Side-chain changes in a nanobody against a tail terminator

An aspartate on a helix of the tail terminator protein lay at the center of this binding site. The starting nanobody wrapped its second binding loop, CDR2, around that residue, with CDR1 and CDR3 resting nearby. None of the binders described here was made or assayed, and all structures and binding effects are predictions.

Target sequence: MGNYTGLRAKIVVKEEYLPLVEHVIDSDGEWGEAVQAFPFVETLSNKNRGDQVPSMSPAYMPDEWGEHNVNTLNKETREWEFLFALKNYDGEIECFMNTILAKIAEKVVYMYEHYEEWDIEKQYTVENGVLTFVRYLDVYTREHRDTPKDNVYKGWGY

Starting nanobody: QVQLQESGGGLVQAGGSLRLSCTVSGRIVRIFGMGWFRQAAGKGREFVAAMSKGGKFTYHTDSVKGRFTISKDSAKNTMYLQMNSLKPEDTAVYYCAHLSTVLTVYRPENYVNWGQGTQVTVSS

Folding the sequences together gives this model.
């Protein structure tokens, strides 16, 4: 029993990091095996649920996310698309976004984070190697907004 | 010590087929993918095909795409290269090797523990 946080994204991967993404897909999240070639993944590899990134089904996410994990790479376009959720108690999602996605992304097509008790998803992008918050997406209307909306769990925060 | 042994080479007429095998034995610590290279007389080693450790990704050089198929049998620790529609220019010693870490499959310098090679000769 616990609360789930999910991430859904599509990014264009810098060419030099395609072997890393192929390995992650091929191994279903064995980040530790990549540390020798890509030392920056070590922190995630040591997280309690690091091996669930991005390989788990999107439990307790909005219906628009669907019921199935996505973790695919189009090698022609270098687009990595993934969609997963996990019990994010060791900062796995934040680590993944800040230390890995911010470094390997040439471009962010979309990136959304959702905690199951929020009434929004948080949209992010990467600017000059830095993860940057963009705006909110209302879970119910599917419309973007620049300010949070109060919900029954406001004191639990976003 | 990881050891790789190629087999299945031989003499075949153009248009024919061969299946090469690469059997892995010894003390296996980490294998991140396996590949086939070939070396014709007087030339360097050339990438032919590779497969990722989990088998979800395969790679082929353009000249063999559609004619050669890479596969594996994990229970036998064996990788295969099925070679169809063979041409005289496919004549070479074929080597298998494995990647030392998570690296691109195309460069021979990324591979370790090369086998001894098996000769494939395609007559016109």
């Amino acid at each position: 029993m616990g609360n789930y946080t999910g991430l859904r994204a599509k990014i264009v991967v810098k060419e030099e990091y395609l072997p890393l993404v192929e390995h992650v897909i091929d191994s279903d999240g064995e980040w530790g095996e990549a540390v020798q070639a890509f030392p920056f993944v070590e922190t995630l590899s040591n997280k309690n649920r690091g091996d669930q990134v991005p390989s788990m089904s999107p439990a307790y996410m909005p219906d628009e996310w669907g019921e199935h994990n996505v973790n695919t790479l189009n090698k022609e376009t270098r687009e990595w698309e993934f969609l997963f959720a996990l019990k994010n108690y060791d900062g796995e999602i934040e680590c993944f976004m800040n230390t890995i996605l911010a470094k390997i992304a040439e471009k962010v097509v979309y990136m959304y984070e959702h905690y199951e008790e929020w009434d929004i998803e948080k949209q992010y992008t990467v600017e000059n190697g830095v993860l940057t918050f963009v705006r909110y997406l209302d879970v119910y209307t599917r419309e973007h907004r620049d300010t949070p909306k109060d919900n029954v769990y406001k004191g639990w925060g976003y | 010590q990881v050891q790789l042994q190629e087999s299945g080479g031989g003499l075949v007429q153009a248009g024919g087929s061969l299946r090469l095998s690469c059997t892995v034995s010894g003390r296996i610590v980490r294998i991140f993918g396996m590949g086939w290279f070939r070396q014709a007389a007087g030339k360097g080693r050339e990438f032919v095909a590779a497969m990722s450790k989990g088998g979800k990704f395969t790679y082929h050089t353009d000249s063999v795409k559609g004619r050669f198929t890479i596969s594996k049998d994990s229970a036998k620790n064996t990788m295969y290269l099925q070679m169809n529609s063979l041409k005289p220019e496919d004549t070479a010693v074929y080597y298998c090797a494995h990647l030392s870490t998570v690296l691109t499959v195309y460069r021979p310098e990324n591979y370790v523990n090369w086998g001894q090679g098996t000769q494939v000769t395609v007559s016109s």

Residues are numbered sequentially along each chain, without an antibody numbering scheme. Each mutant was built from the current lead, initially the starting nanobody, and replaced it only if predicted to bind better.

The first mutation was Phe57 to Glu in CDR2, where the ring had rested against target Glu22, Ile25, Asp26 and Lys75. The mutant was predicted to bind far less tightly than the current lead. No reliable pose emerged, plausibly because a carboxylate lost the ring's packing and repelled the nearby acids.

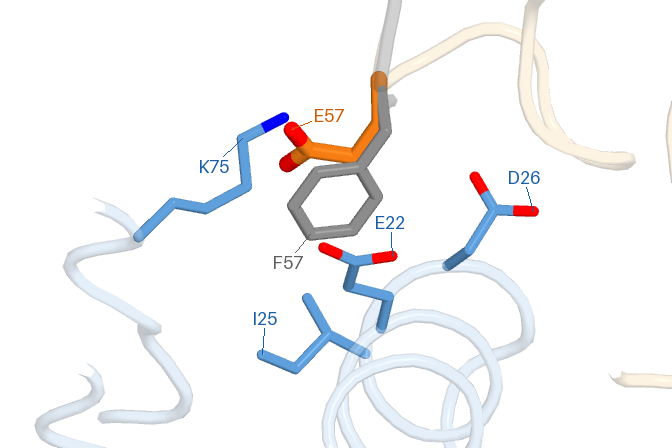
Phe57 to Glu overlaid on the earlier pose, with the old side chain gray, the new one orange, and target Glu22, Ile25, Asp26 and Lys75 blue. Each close-up shows one of several predicted models, with close polar atoms joined by dashes; only those that persist from model to model count as bonds in the text.

Ser52 to Gly removed a hydroxyl that hydrogen-bonded to target Asp26, while Phe57 to Tyr added one to the ring. The mutant was modelled to associate far less readily and could not be placed with confidence. Either the missing bond or crowding around the ring could have been responsible.

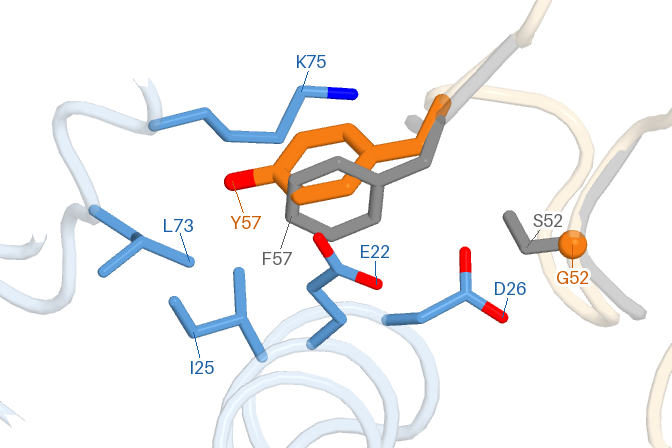
Ser52 to Gly and Phe57 to Tyr overlaid on the earlier pose, near target Glu22, Ile25, Asp26 and Lys75.

Val102 to Trp enlarged a CDR3 residue nestled among target Pro19, His23, Ala34 and Phe38. Affinity was estimated to be far lower than the current lead's. The pose became uncertain, suggesting that the indole was too large for this mostly nonpolar hollow.

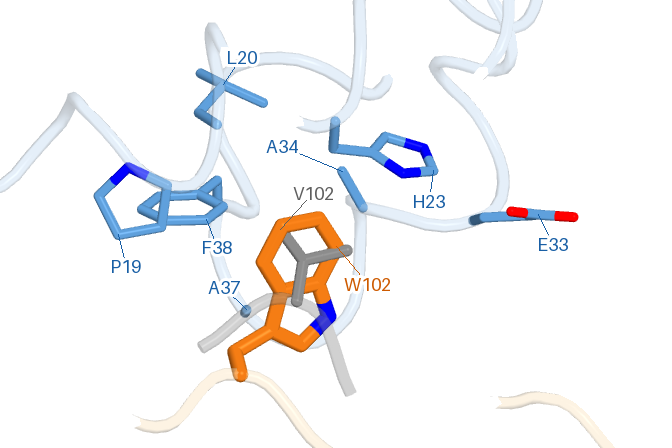
Val102 to Trp among target Pro19, His23, Ala34 and Phe38.

Val102 to Tyr offered the same hollow a phenol. This greatly hurt predicted binding and left no dependable pose. Even a single ring probably needed more room than the compact valine.

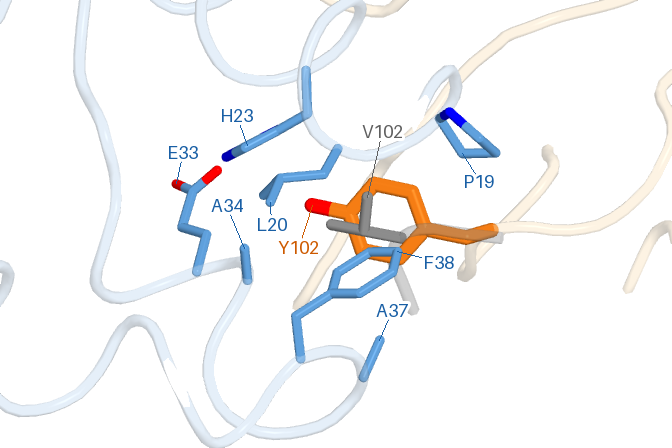
Val102 to Tyr among target Pro19, His23, Ala34 and Phe38.

Phe57 to Thr shortened the residue lying against target Ile25, and Thr104 to Asp changed one that grazed target Pro19. The pair was expected to make a far inferior binder, with no settled pose. Lost ring packing was a likely cause, though the added charge may have contributed.

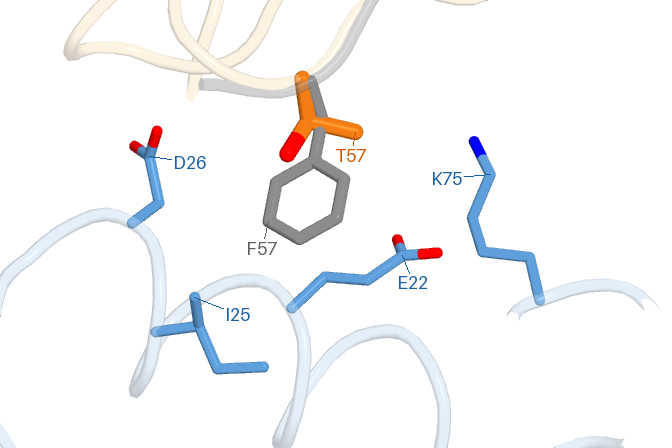
Phe57 to Thr overlaid on the earlier pose, near target Glu22, Ile25, Asp26 and Lys75.

Phe57 to Asn put an amide in place of that same ring. Taken alone, it was predicted to make binding far less tight, and no convincing complex formed. A small polar group presumably could not cover target Ile25 and the carbon stretches of its charged neighbors.

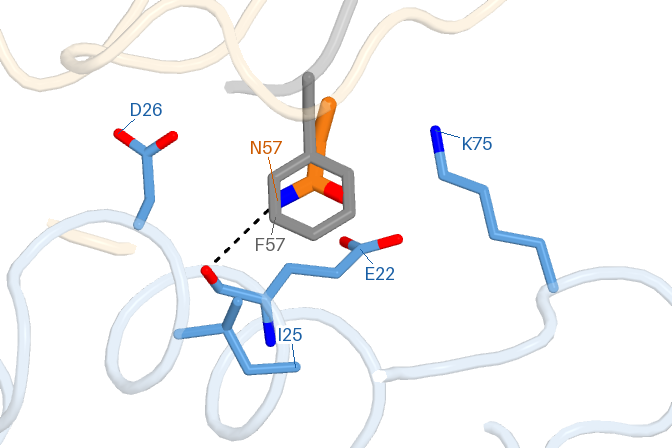
Phe57 to Asn near target Glu22, Ile25, Asp26 and Lys75.

Lys56 to Gly came with Thr101 to Asp. The lysine had formed a salt bridge with target Asp28 and hydrogen bonds with Asp26 and the Ile25 backbone, while the threonine brushed target Glu33, Gln36 and Ala37. The mutant was computed to associate far less readily. Its pose was unresolved, and losing a positive charge while gaining a negative one probably suited this acidic surface poorly.

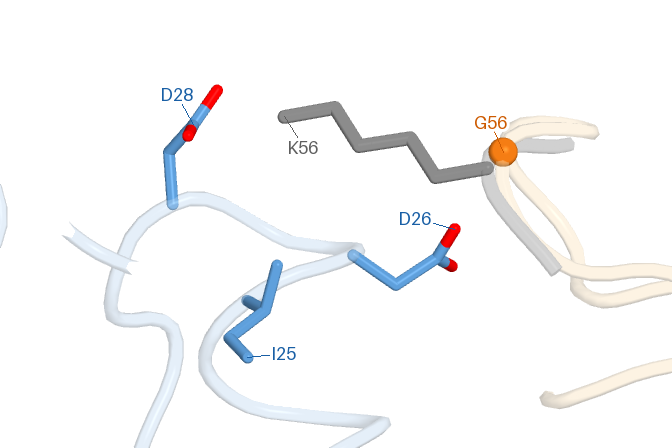
Lys56 to Gly overlaid on the earlier pose, near target Ile25, Asp26 and Asp28.

Ser52 to Phe and Phe57 to Tyr both altered residues touching target Asp26. Estimated affinity fell far below the current lead's, and no trustworthy pose remained. A ring at position 52 may have crowded the aspartate, but Tyr57, shared with the earlier Ser52 mutant, could also explain the loss.

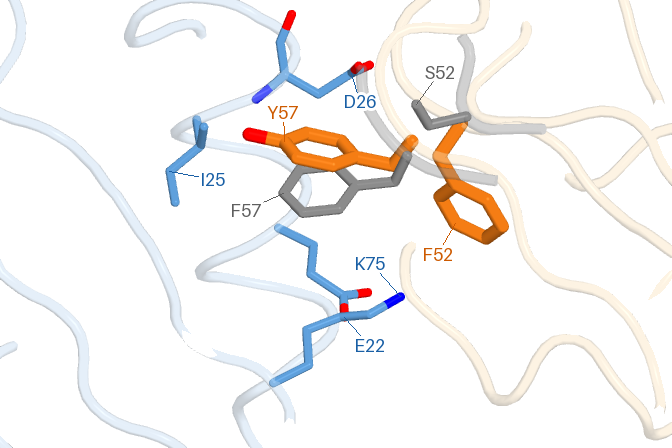
Ser52 to Phe and Phe57 to Tyr overlaid on the earlier pose, near target Glu22, Ile25, Asp26 and Lys75.

Phe32 to Arg replaced a CDR1 ring lying against target Glu33, and Gly54 to Asp changed a residue whose backbone bonded to target Asp26. Together they severely hurt predicted binding, leaving the placement uncertain. Repulsion between the new aspartate and target Asp26 was plausible, although the arginine's effect was not isolated.

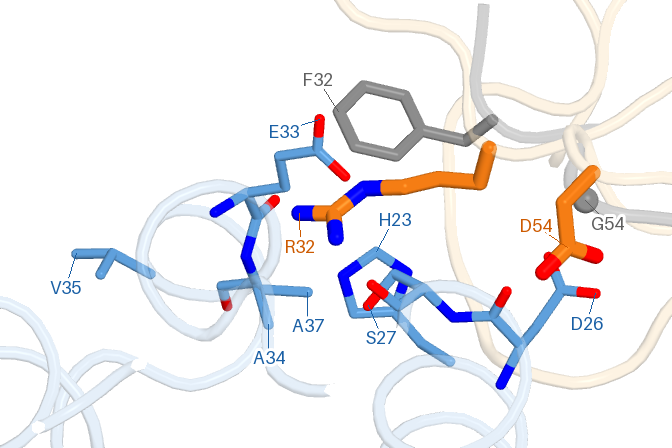
Phe32 to Arg and Gly54 to Asp overlaid on the earlier pose, near target His23, Asp26 and Glu33.

Arg30 to Tyr and Phe32 to Leu changed residues that met target Glu33, the arginine only faintly. The binder was expected to be on par with the current lead and was not kept. Tyr30 made no lasting contact, Leu32 still lay against Glu33, and binder Thr101 settled against target Gln36. Position 32 apparently did not require a ring.

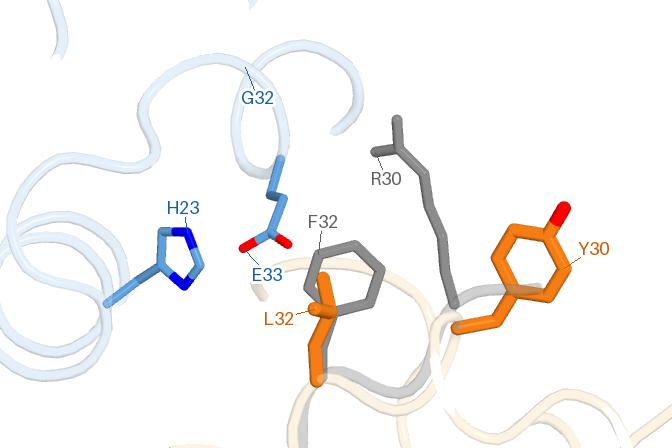
Arg30 to Tyr and Phe32 to Leu near target His23, Gly32 and Glu33.

Lys56 to Arg changed the partner of target Asp28, and Phe57 to Leu changed the ring beside target Ile25. The mutant was predicted to bind far less tightly and lacked a reliable pose. Since charge and hydrophobic character were preserved, shape probably mattered at one or both positions.

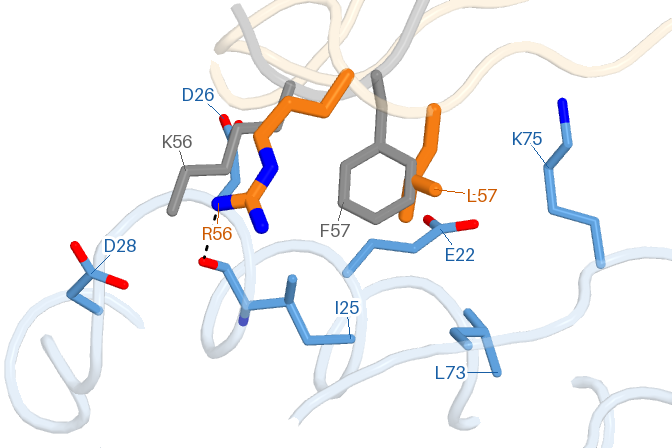
Lys56 to Arg and Phe57 to Leu near target Glu22, Ile25, Asp26 and Asp28.

Lys53 to Met replaced a residue with a salt bridge to target Glu33 and a backbone hydrogen bond to Asp26. The mutant was modelled to associate about as readily as the current lead, which stayed in place. Met53 only skimmed Asp26, while the backbone of binder Thr58 gained a hydrogen bond to target Lys75. Either the lost contacts were worth little or the new one offset them.

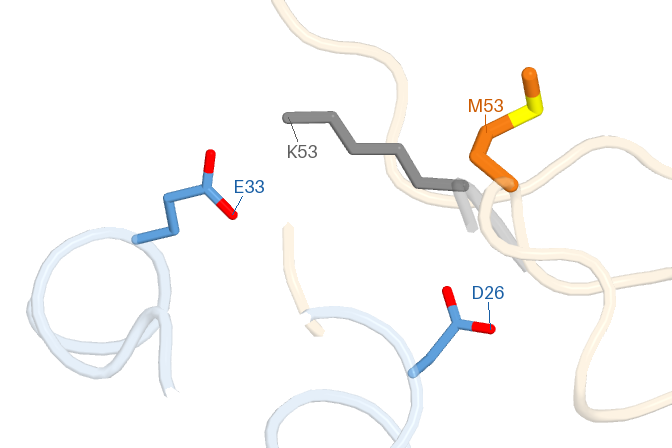
Lys53 to Met near target Asp26 and Glu33.

Gly54 to Val added a branched side chain where the backbone bonded to target Asp26, and Val102 to Trp again enlarged the residue beside target His23 and Phe38. Affinity was estimated to be far lower than the current lead's. No firm pose was found, but the tryptophan had done as much alone, so the effect of Val54 remained unknown.

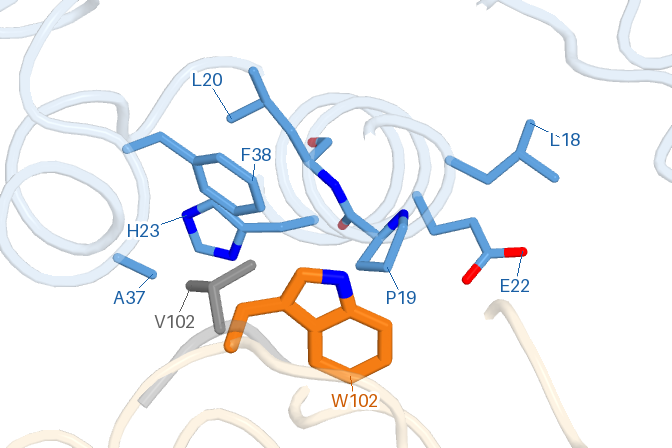
Val102 to Trp near target Pro19, His23, Ala37 and Phe38.

Phe32 to Asn removed the ring against target Glu33, and Thr101 to Met lengthened a residue that scarcely reached target Glu33, Gln36 and Ala37. The pair neither helped nor hurt predicted binding and was not kept. Asn32 made only slight contact, whereas Met101 lay against Gln36 and Ala37, so a loss and a gain may have cancelled.

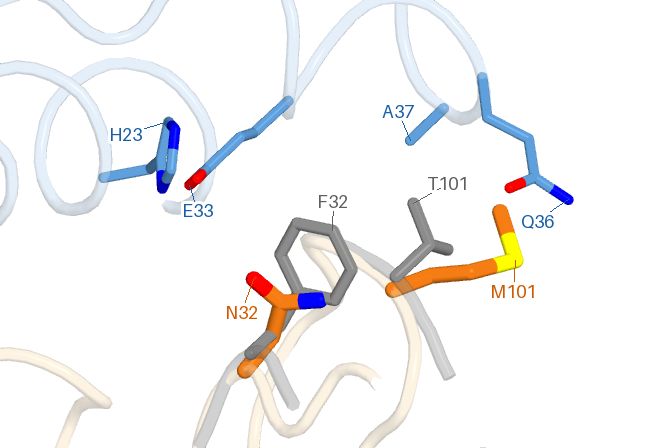
Phe32 to Asn and Thr101 to Met near target His23, Glu33, Gln36 and Ala37.

Tyr59 to Lys replaced a CDR2 residue that both leaned on target Glu22 and hydrogen-bonded to it. The binder was expected to be far inferior to the current lead, and its position could not be established. Despite its complementary charge, a flexible lysine probably could not stand in for a rigid ring and its hydroxyl.

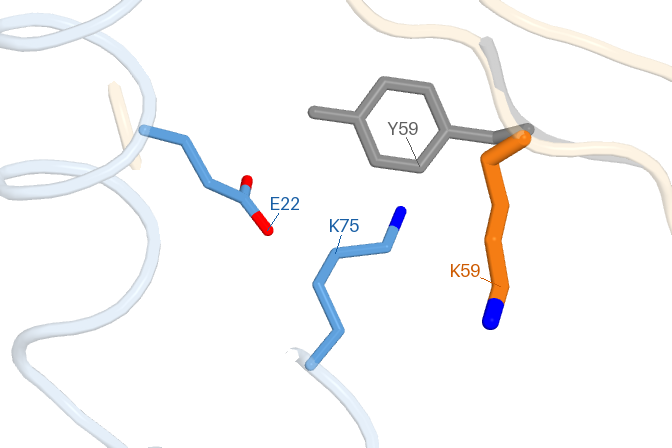
Tyr59 to Lys overlaid on the earlier pose, near target Glu22 and Lys75.

Gly54 to Ala added a methyl group to a residue that had met target Asp26 through a backbone hydrogen bond. This mutant was predicted to bind more tightly and became the current lead. Ala54 kept the bond and also pressed against Asp26. A methyl presumably filled a small gap, without the charge or bulk of the aspartate and valine tried earlier.

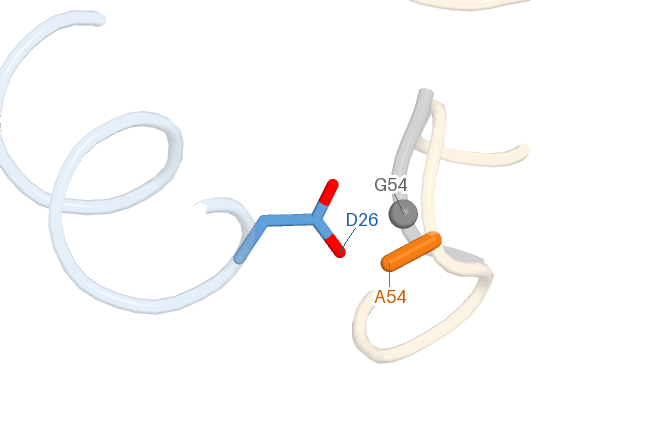
Gly54 to Ala beside target Asp26.

With Ala54 in place, Phe57 to Leu exchanged the ring spanning target Glu22, Ile25, Asp26 and Lys75 for a smaller nonpolar group. The mutant was modelled to associate less readily and was set aside. Leu57 retained only the Glu22 contact, and binder Lys56 lost its hydrogen bond to the target Ile25 backbone. The ring probably both covered this patch and steadied its neighbor.

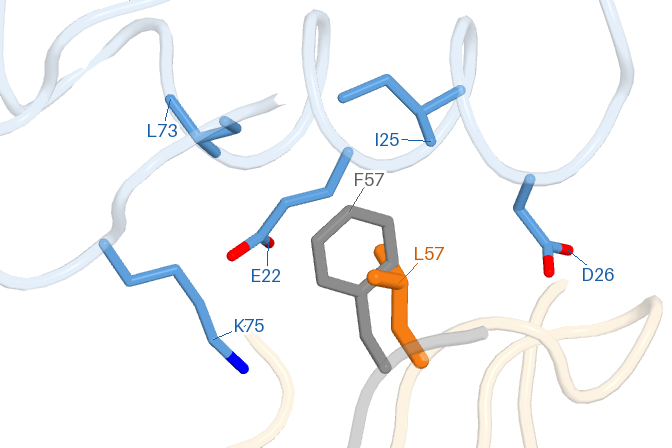
Phe57 to Leu near target Glu22, Ile25, Asp26 and Lys75.

Thr101 to Val and Thr104 to Ser changed two lightly engaged CDR3 residues, the first near target Glu33, Gln36 and Ala37 and the second near target Pro19. Affinity was estimated to be higher than the current lead's, and both mutations were kept. Val101 rested against Gln36, while Ser104 still only grazed Pro19. Binder Leu103 gained contact with Ala37, and binder Val102 drew away from target Phe38. The loop may have settled more snugly against the helix, though neither mutation could be credited alone.

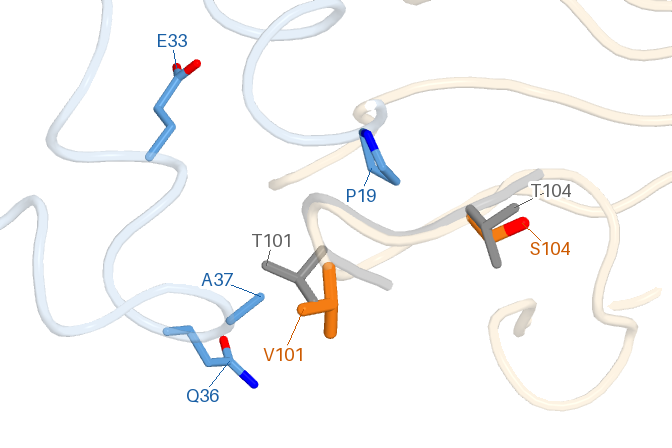
Thr101 to Val and Thr104 to Ser near target Pro19, Glu33, Gln36 and Ala37.

The best design overall carried Gly54 to Ala, Thr101 to Val and Thr104 to Ser. It was predicted to bind far better than the starting nanobody, with a confidently modelled interface.

Final nanobody: QVQLQESGGGLVQAGGSLRLSCTVSGRIVRIFGMGWFRQAAGKGREFVAAMSKAGKFTYHTDSVKGRFTISKDSAKNTMYLQMNSLKPEDTAVYYCAHLSVVLSVYRPENYVNWGQGTQVTVSS

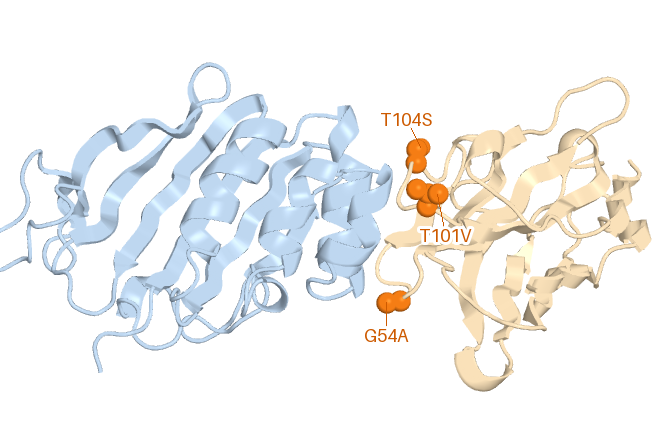
The final complex, with the target pale blue, the binder pale orange, and binder Ala54, Val101 and Ser104 as orange spheres.

The predictions favored a binder whose CDR2 surrounded target Asp26 with hydrogen bonds, from the Ser52 hydroxyl and the backbone at positions 53, 54 and 56, with a small alanine at 54 adding packing. They favored keeping Lys56 for target Asp28, Phe57 over the patch around target Ile25, and Tyr59 against target Glu22. In CDR3 they preferred a compact valine at 102 against target His23 and Ala34, along with the pairing of Val101 and Ser104. Binder positions 30, 32 and 53 appeared more tolerant. The changes to avoid were large aromatics at 102, polar or smaller residues at 57, and lysine at 59. New carboxylates facing this acidic surface also accompanied large predicted losses, although only the one at 57 was examined alone.